Ranking antibody variants against interleukin-4

The target is interleukin-4 from Cercocebus atys, whose residues carry no prefix: HNCHIALREIIETLNSLTEQKTLCTKLTITDILAASKNTTEKETFCRAATVLRQFYSHHEKDTRCLGASAQQFHRHKQLIRFLKRLDRNLWGLAGLNSCPVKEASQSTLEDFLERLKTIMREKYSKCSS

The starting antibody Fv, with heavy (H:) and light (L:) chains each numbered sequentially, is: VH: QVQLVQSGAEVKKPGSSVKVSCKASGYDFSDYIIHWVRQAPGQGLEWMGEIFPIVSIKDYNQRFKGRVTITADESTSTAYMELSSLRSEDTAVYYCARALSIDTDALDIWGQGTLVTVSS VL: DIVMTQTPLSLSVTPGQPASISCRSSQSLVVFSLGLFLHWYLQKPGQSPQLLIYEVSNRASGVPDRFSGSGSGTDFTLKISRVEAEDVGVYYCMQDKQSPPTFGQGTKLEIK

Modelled complex:
Amino acid sequence: HNCHIALREIIETLNSLTEQKTLCTKLTITDILAASKNTTEKETFCRAATVLRQFYSHHEKDTRCLGASAQQFHRHKQLIRFLKRLDRNLWGLAGLNSCPVKEASQSTLEDFLERLKTIMREKYSKCSS
Amino acid sequence: QVQLVQSGAEVKKPGSSVKVSCKASGYDFSDYIIHWVRQAPGQGLEWMGEIFPIVSIKDYNQRFKGRVTITADESTSTAYMELSSLRSEDTAVYYCARALSIDTDALDIWGQGTLVTVSS
Amino acid sequence: DIVMTQTPLSLSVTPGQPASISCRSSQSLVVFSLGLFLHWYLQKPGQSPQLLIYEVSNRASGVPDRFSGSGSGTDFTLKISRVEAEDVGVYYCMQDKQSPPTFGQGTKLEIK
């Protein structure tokens, strides 16, 4: 509802996600956000949400993500919970019925999340109150 | 119909072991975490441990350190909990329960419970 | 371990009246900005527990809308807007922020 509240929640979630350094966050993703030029704000939100959804849909049960110890497993559970929440928040901000995809590149989840964090911080600084 | 059906009540002597089974049906057993929770008579709920069958990753409550073994058999869609070195204070109803999704321990499906009575 | 403390431990409610159950954790259940690590169960007499509310405020499938959950940090509340006879039982909160997951001691709800 409020621009500042929604973006702050997304940024705080991204801060949490980018502090997690696991084998899982180094996995390669299809990055439809990085390949795009001259994207609208709503397209940015929906493409970011799509990247996140692709990741957790393909990897939430991936043995490279689940790890070998209970500690690593619990960290992965939290990672997935954060990614699902972020997807939901970004999709809500987009307000679109579909998200057209034009080009894709390859990034790690870690690099994507850092770039998304930078984008969201910029939008926050320009957000009207 | 999604359900968890547990093995029947048992009466055990102190120092022995018990193994409770939990058979899943109506869903893809390997895709969900199974938890074990017990309830002593007139008492609250106590988490014992969990297993994710697809990778056999387990976690145990340190309170039961060394006495609890949780396993799963994907071919029969059955989880097991074995408690060794039984004491009278282990008398309880033992439940298996399924987590709603991999990222939460909210337990949306529960077995009917298995009463284990430990008496001399 | 995170200790979960419920109040009251017992309450008697006239049918049709509201009820409120509090759950307090010994540590904050917020991880960074997310505080979704609190769930509620009802155990009706002679039955297994059943999930009522997950992630603080989401009703589980089949749970009537007279049940609602709220809260954050260390303080959480389950509310029943109009208590019915079928609501009798023991209510438990549970945290899953940190292993081991832990339950509150339970709140027994009875009809006057």

Every structure and binding outcome here is a computational prediction rather than a measurement.

Problem 1. True or false: the variant with H:D103→I and H:T104→E is predicted to bind less tightly than its parent sequence, the starting design.

Solution. True, predicted binding is weaker, so the parent sequence stays. H:D103 forms a salt bridge with K84, and both original residues hydrogen-bond to R81. The variant cannot be placed reliably on the target. Losing the charge opposite K84 is a plausible cause, but neither mutation is tested alone.

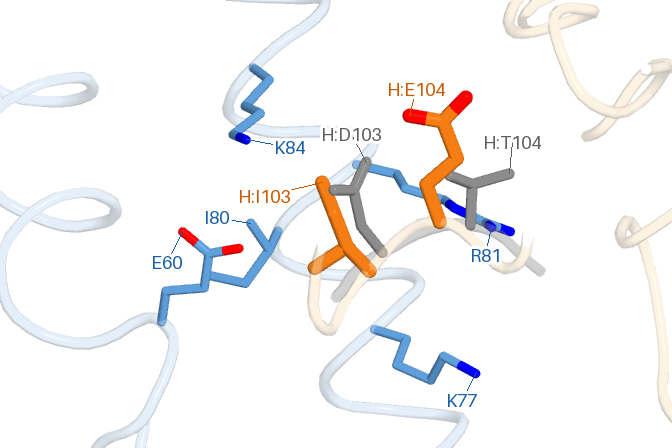
H:D103→I and H:T104→E near R81 and K84, with old side chains gray, new ones orange and target residues blue. In every panel, a dashed line is a polar contact in that particular model; the description keeps to bonds found in a majority of the models.

Problem 2. Would H:F52→Y, L:F32→Y and L:F37→Y disrupt binding?

Solution. No, predicted binding looks undisturbed, and the parent sequence is kept. Tyrosine preserves the aromatic ring, so H:Y52 still rests against L66 and F73, and L:Y37 against R81. L:Y32 exchanges contact with F82 for a hydrogen bond to E19, while its neighbours lose some packing. Gains and losses may cancel.

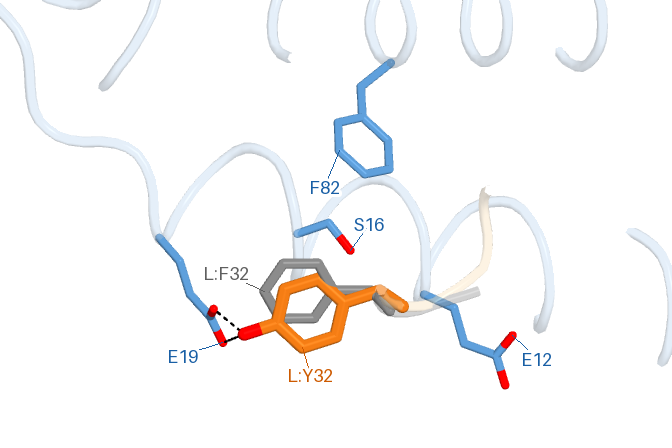
L:F32→Y near S16, E19 and F82.

Problem 3. Sort H:I102→F into one of three bins: stronger binder, weaker binder, or no change.

Solution. Stronger binder, by prediction, and this variant becomes the parent sequence. Isoleucine at this CDR-H3 position touches only E60. Phenylalanine also reaches L66, F73, H76, K77 and I80, suggesting that its broad ring fills a largely nonpolar hollow.

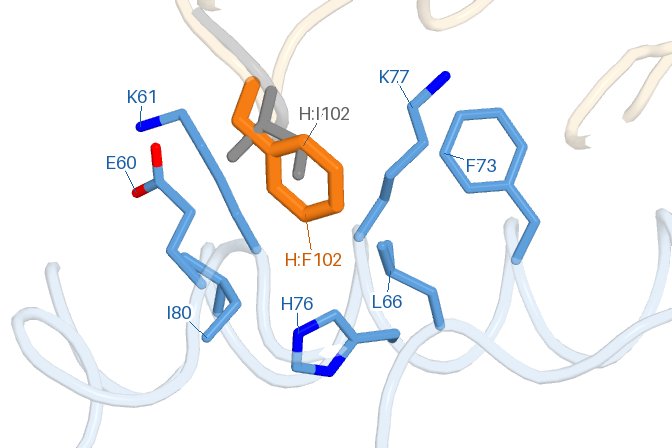
H:I102→F with E60, L66, F73, H76, K77 and I80.

Problem 4. True or false: H:K58→T, H:F102→Y and L:F37→Y together loosen predicted binding.

Solution. True, and the variant is set aside. H:58 only grazes A70 either way. H:Y102 adds hydrogen bonds to the backbone of F73 and K77, and L:Y37 adds one to Q78. However, the salt bridges from H:D31 to K61 and H:E50 to K77 disappear, which may outweigh those additions.

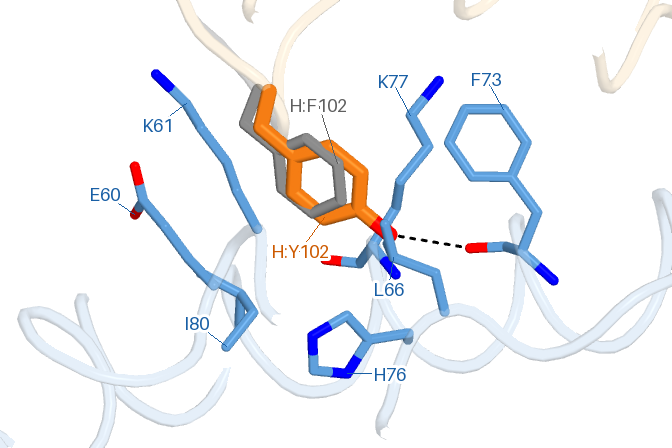
H:F102→Y near K61, F73 and K77.

Problem 5. Would H:D59→L, H:F102→N and L:D96→M disrupt binding?

Solution. Yes, predicted binding is severely disrupted, with no dependable bound structure. In the parent sequence, H:D59 hydrogen-bonds to H74 and L:D96 pairs with R81. Nonpolar replacements can do neither, and asparagine lacks the ring of H:F102, so all three may contribute.

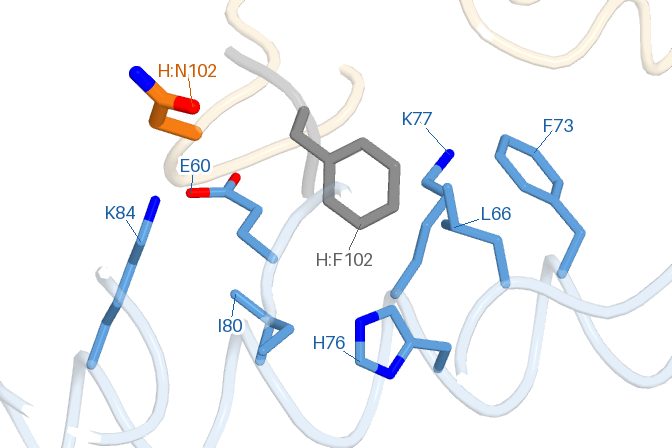
H:F102→N near L66, F73 and I80.

Problem 6. Sort the variant with H:F52→L, H:F102→I and H:D105→S: stronger, weaker, or unchanged?

Solution. Weaker, as modelled. H:L52 keeps L66 and F73 but loses K61, H:I102 reaches only E60, and H:S105 gives up the salt bridge to K77. Smaller side chains appear to cost both packing and charge pairing.

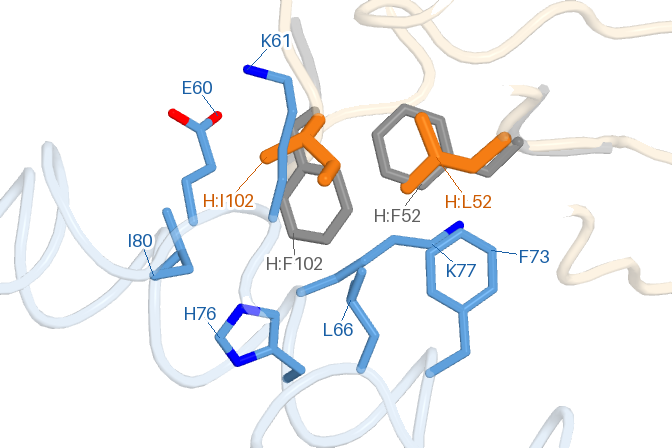
H:F102→I and H:F52→L near E60, L66 and F73.

Problem 7. True or false: the variant with H:F102→L and H:T104→Q binds less tightly than the parent sequence.

Solution. Probably true, though the prediction leaves some doubt. Leucine retains E60 and F73 but misses the rest of the hollow, while glutamine loses the hydrogen bond that H:T104 makes to R81. The parent sequence stays.

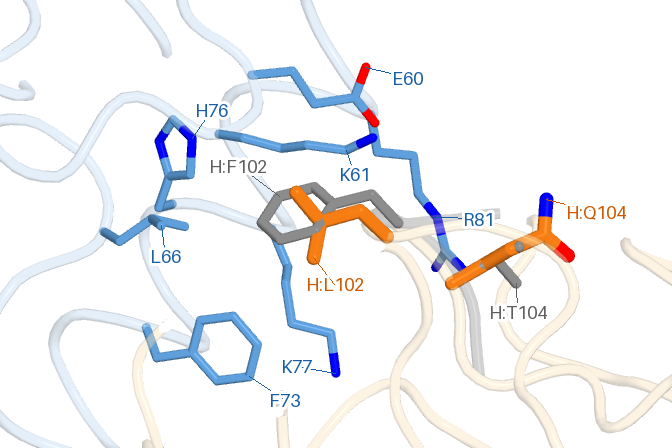
H:F102→L and H:T104→Q near E60, F73 and R81.

Problem 8. Would H:F52→Y, H:F102→E and H:T104→Q disrupt binding?

Solution. Yes, computed binding is far weaker, and the variant's position on the target is uncertain. Glutamate at H:102 is a reasonable suspect, since it would put a negative charge among nonpolar residues and near E60, but its effect is not isolated.

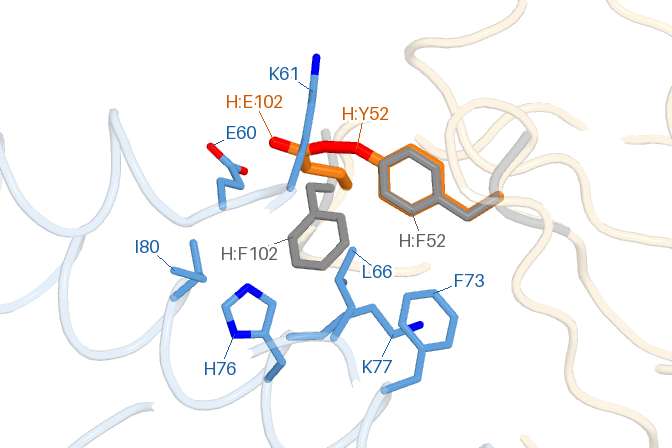
H:F102→E and H:F52→Y near E60, L66 and F73.

Problem 9. Which bin fits L:K97→T: stronger binder, weaker binder, or no change?

Solution. Essentially no change is predicted, and the parent sequence remains. This CDR-L3 residue hydrogen-bonds to Q78 through its backbone, which threonine does too. That may explain why the side chain matters little.

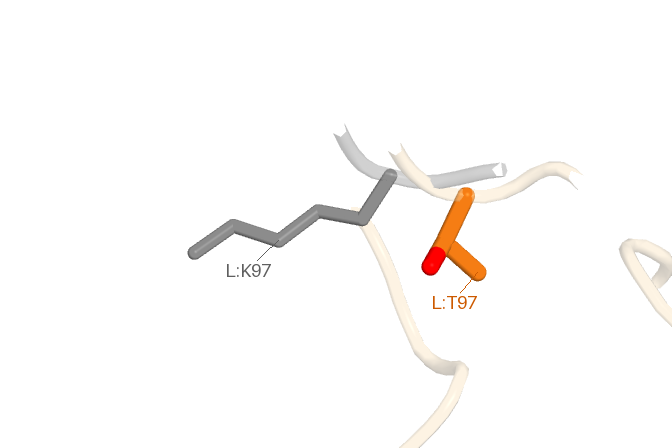
L:K97→T, with no target residue close enough to be drawn.

Problem 10. True or false: H:I57→L, H:T104→W and L:L34→F together weaken binding.

Solution. True, the variant is expected to bind less tightly. H:L57 adds contact with L66, and L:F34 keeps the same partners as leucine. Tryptophan lies against R81 without threonine's hydrogen bond, while H:F102 loses E60 and H:D103 loses packing against K84. The added bulk may displace CDR-H3.

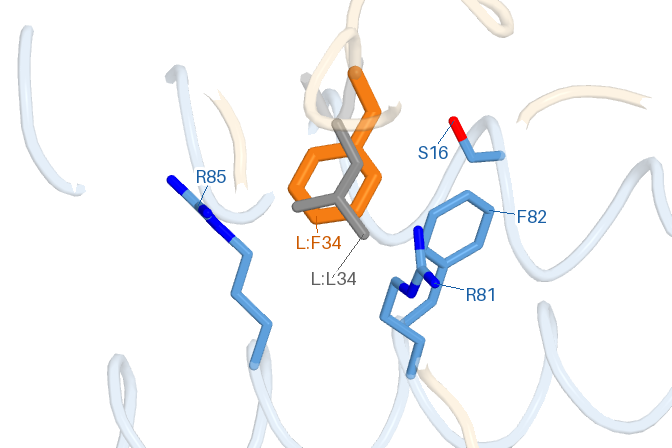
L:L34→F near R81, F82 and R85.

Problem 11. Would H:F102→N, H:D103→W and L:V31→T disrupt binding?

Solution. Yes, a large loss is predicted. No trustworthy complex emerges, so only the old contacts offer clues. The mutations remove the ring in the hollow and the salt bridge to K84, and make a nonpolar neighbour of F82 more polar.

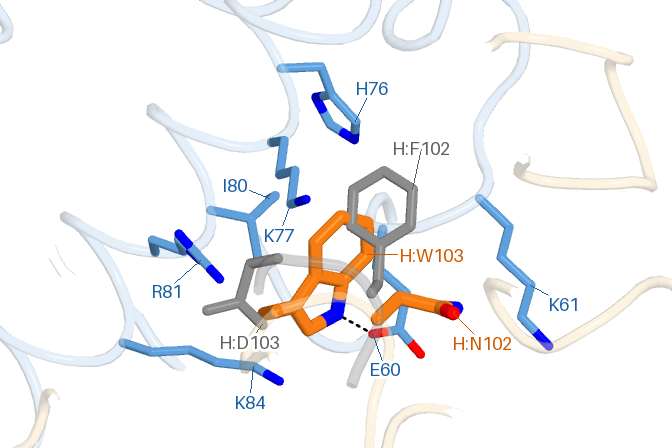
H:D103→W and H:F102→N near I80, R81 and K84.

Problem 12. Sort H:F102→I with L:F32→G: stronger, weaker, or unchanged?

Solution. About unchanged in the prediction, so neither is adopted. H:I102 again touches only E60, and L:G32 gives up packing against S16, Q20 and F82. Despite a new backbone hydrogen bond from L:L36 to R81, the contacts do not readily explain the tie. Glycine may offer a benefit that offsets the loss of H:F102.

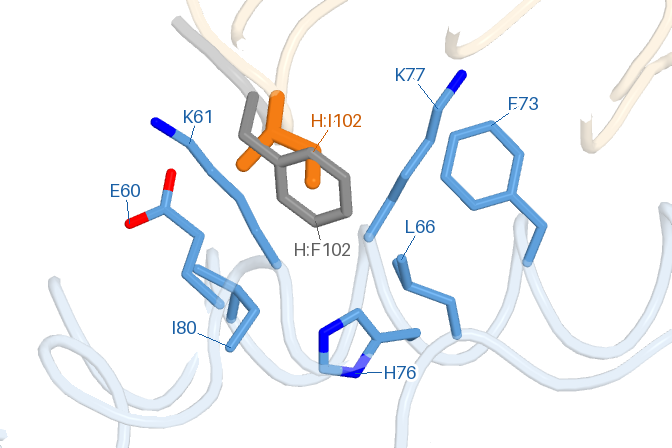
H:F102→I near E60, F73 and I80.

Problem 13. True or false: the variant with H:F102→H, L:S33→T and L:L36→M binds less tightly than the parent sequence.

Solution. True, predicted binding is far weaker, with no reliable arrangement to inspect. In the parent sequence, L:S33 hydrogen-bonds to E12, T13 and S16, and L:L36 leans on R85. Histidine may be too polar for the hollow, though the light-chain mutations could also be responsible.

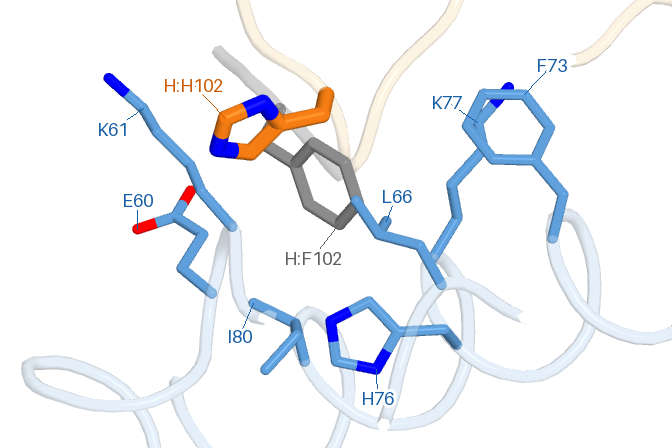
H:F102→H near L66, F73 and H76.

Problem 14. Would L:V31→L, L:S33→G and L:L34→I disrupt binding?

Solution. No, they enhance predicted binding, and all three enter the parent sequence. L:L31 reaches Q78 as well as F82, and L:I34 trades R81 for T13 while keeping F82 and R85. Glycine gives up serine's hydrogen bonds but may let CDR-L1 settle differently. The credit belongs to the group.

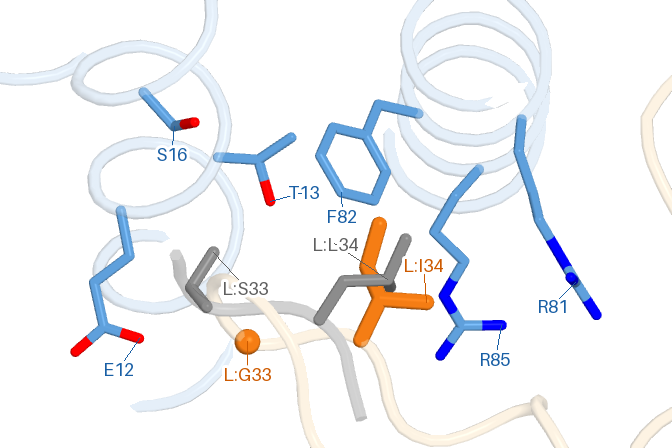
L:L34→I and L:S33→G near E12, T13, F82 and R85.

Problem 15. Which bin fits H:F52→E with L:G33→R: stronger binder, weaker binder, or no change?

Solution. Weaker binder in the model, though only slightly. H:E52 keeps F73 but loses K61 and L66, and a charge probably suits this mostly nonpolar patch poorly. L:R33 gains a salt bridge to E9 and a backbone hydrogen bond to R85, perhaps compensating in part.

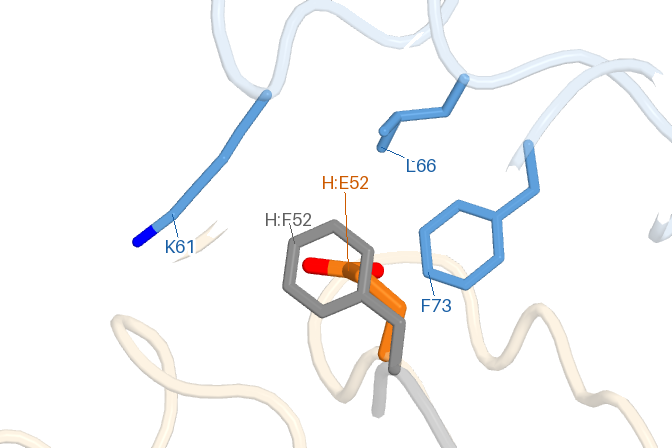
H:F52→E near K61, L66 and F73.

Problem 16. True or false: H:I33→M, H:I54→L and H:F102→I together loosen binding.

Solution. True, computed binding is weaker. H:M33 keeps F73 but loses K77, and H:I102 contacts only E60 and K61. H:L54 merely brushes K61 and L66, where isoleucine has no steady contact. Reduced packing around K77 and the hollow is a likely cause.

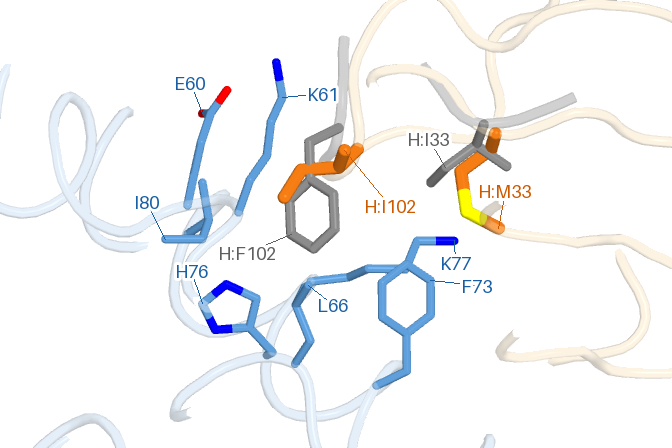
H:F102→I and H:I33→M near E60, F73 and K77.

Problem 17. Would H:I54→L and L:F32→G disrupt binding?

Solution. No, predicted binding improves greatly, and both are kept. H:L54 now rests against K61. L:G32 loses the ring contacts with S16 and F82 but forms a backbone-to-backbone hydrogen bond with T13, suggesting that glycine lets the loop approach that helix. Each mutation appears earlier alongside H:F102→I, which may mask a benefit, but neither is tested alone.

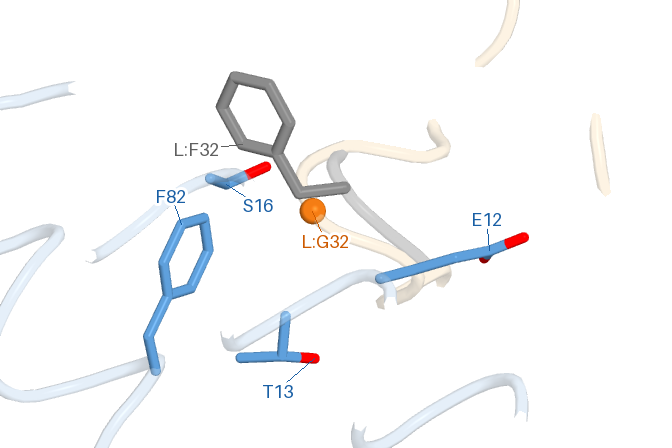
L:F32→G near T13, S16 and F82.

This last variant is the best overall and is predicted to bind far more tightly than the start. It carries H:I54→L, H:I102→F, L:V31→L, L:F32→G, L:S33→G and L:L34→I.

Its sequence is: VH: QVQLVQSGAEVKKPGSSVKVSCKASGYDFSDYIIHWVRQAPGQGLEWMGEIFPLVSIKDYNQRFKGRVTITADESTSTAYMELSSLRSEDTAVYYCARALSFDTDALDIWGQGTLVTVSS VL: DIVMTQTPLSLSVTPGQPASISCRSSQSLVLGGIGLFLHWYLQKPGQSPQLLIYEVSNRASGVPDRFSGSGSGTDFTLKISRVEAEDVGVYYCMQDKQSPPTFGQGTKLEIK

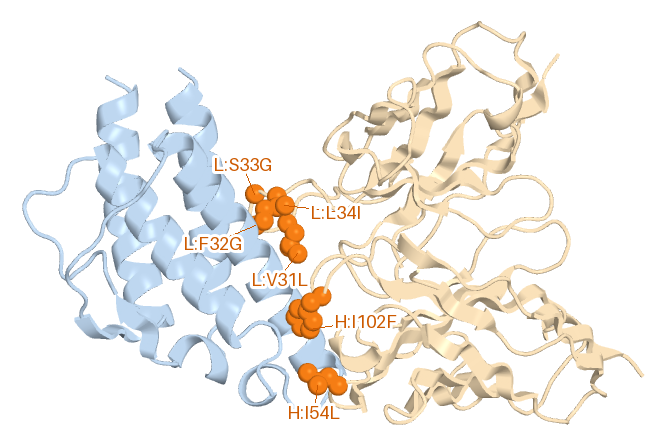
The final complex, with the target pale blue, the binder pale orange and side chains that differ from the start as orange spheres.

Against this target, the predictions favor nonpolar packing around L66 and F73. Phenylalanine at H:102 has the clearest support, and H:I33, H:F52, H:V55 and H:I57 complete the patch. They also favor keeping acidic partners for the target's basic residues: H:D31 for K61, H:E50 and H:D105 for K77, H:D103 for K84, and L:E55 and L:D96 for R81.

In CDR-L1, the favored combination puts branched nonpolar side chains at L:31 and L:34 against F82, with glycines at L:32 and L:33. Like leucine at H:54, these choices are supported only in groups. With the same caution, the predictions argue against polar or charged residues at H:102, larger replacements for H:T104, and removing the aspartates that face H74, K77, R81 and K84.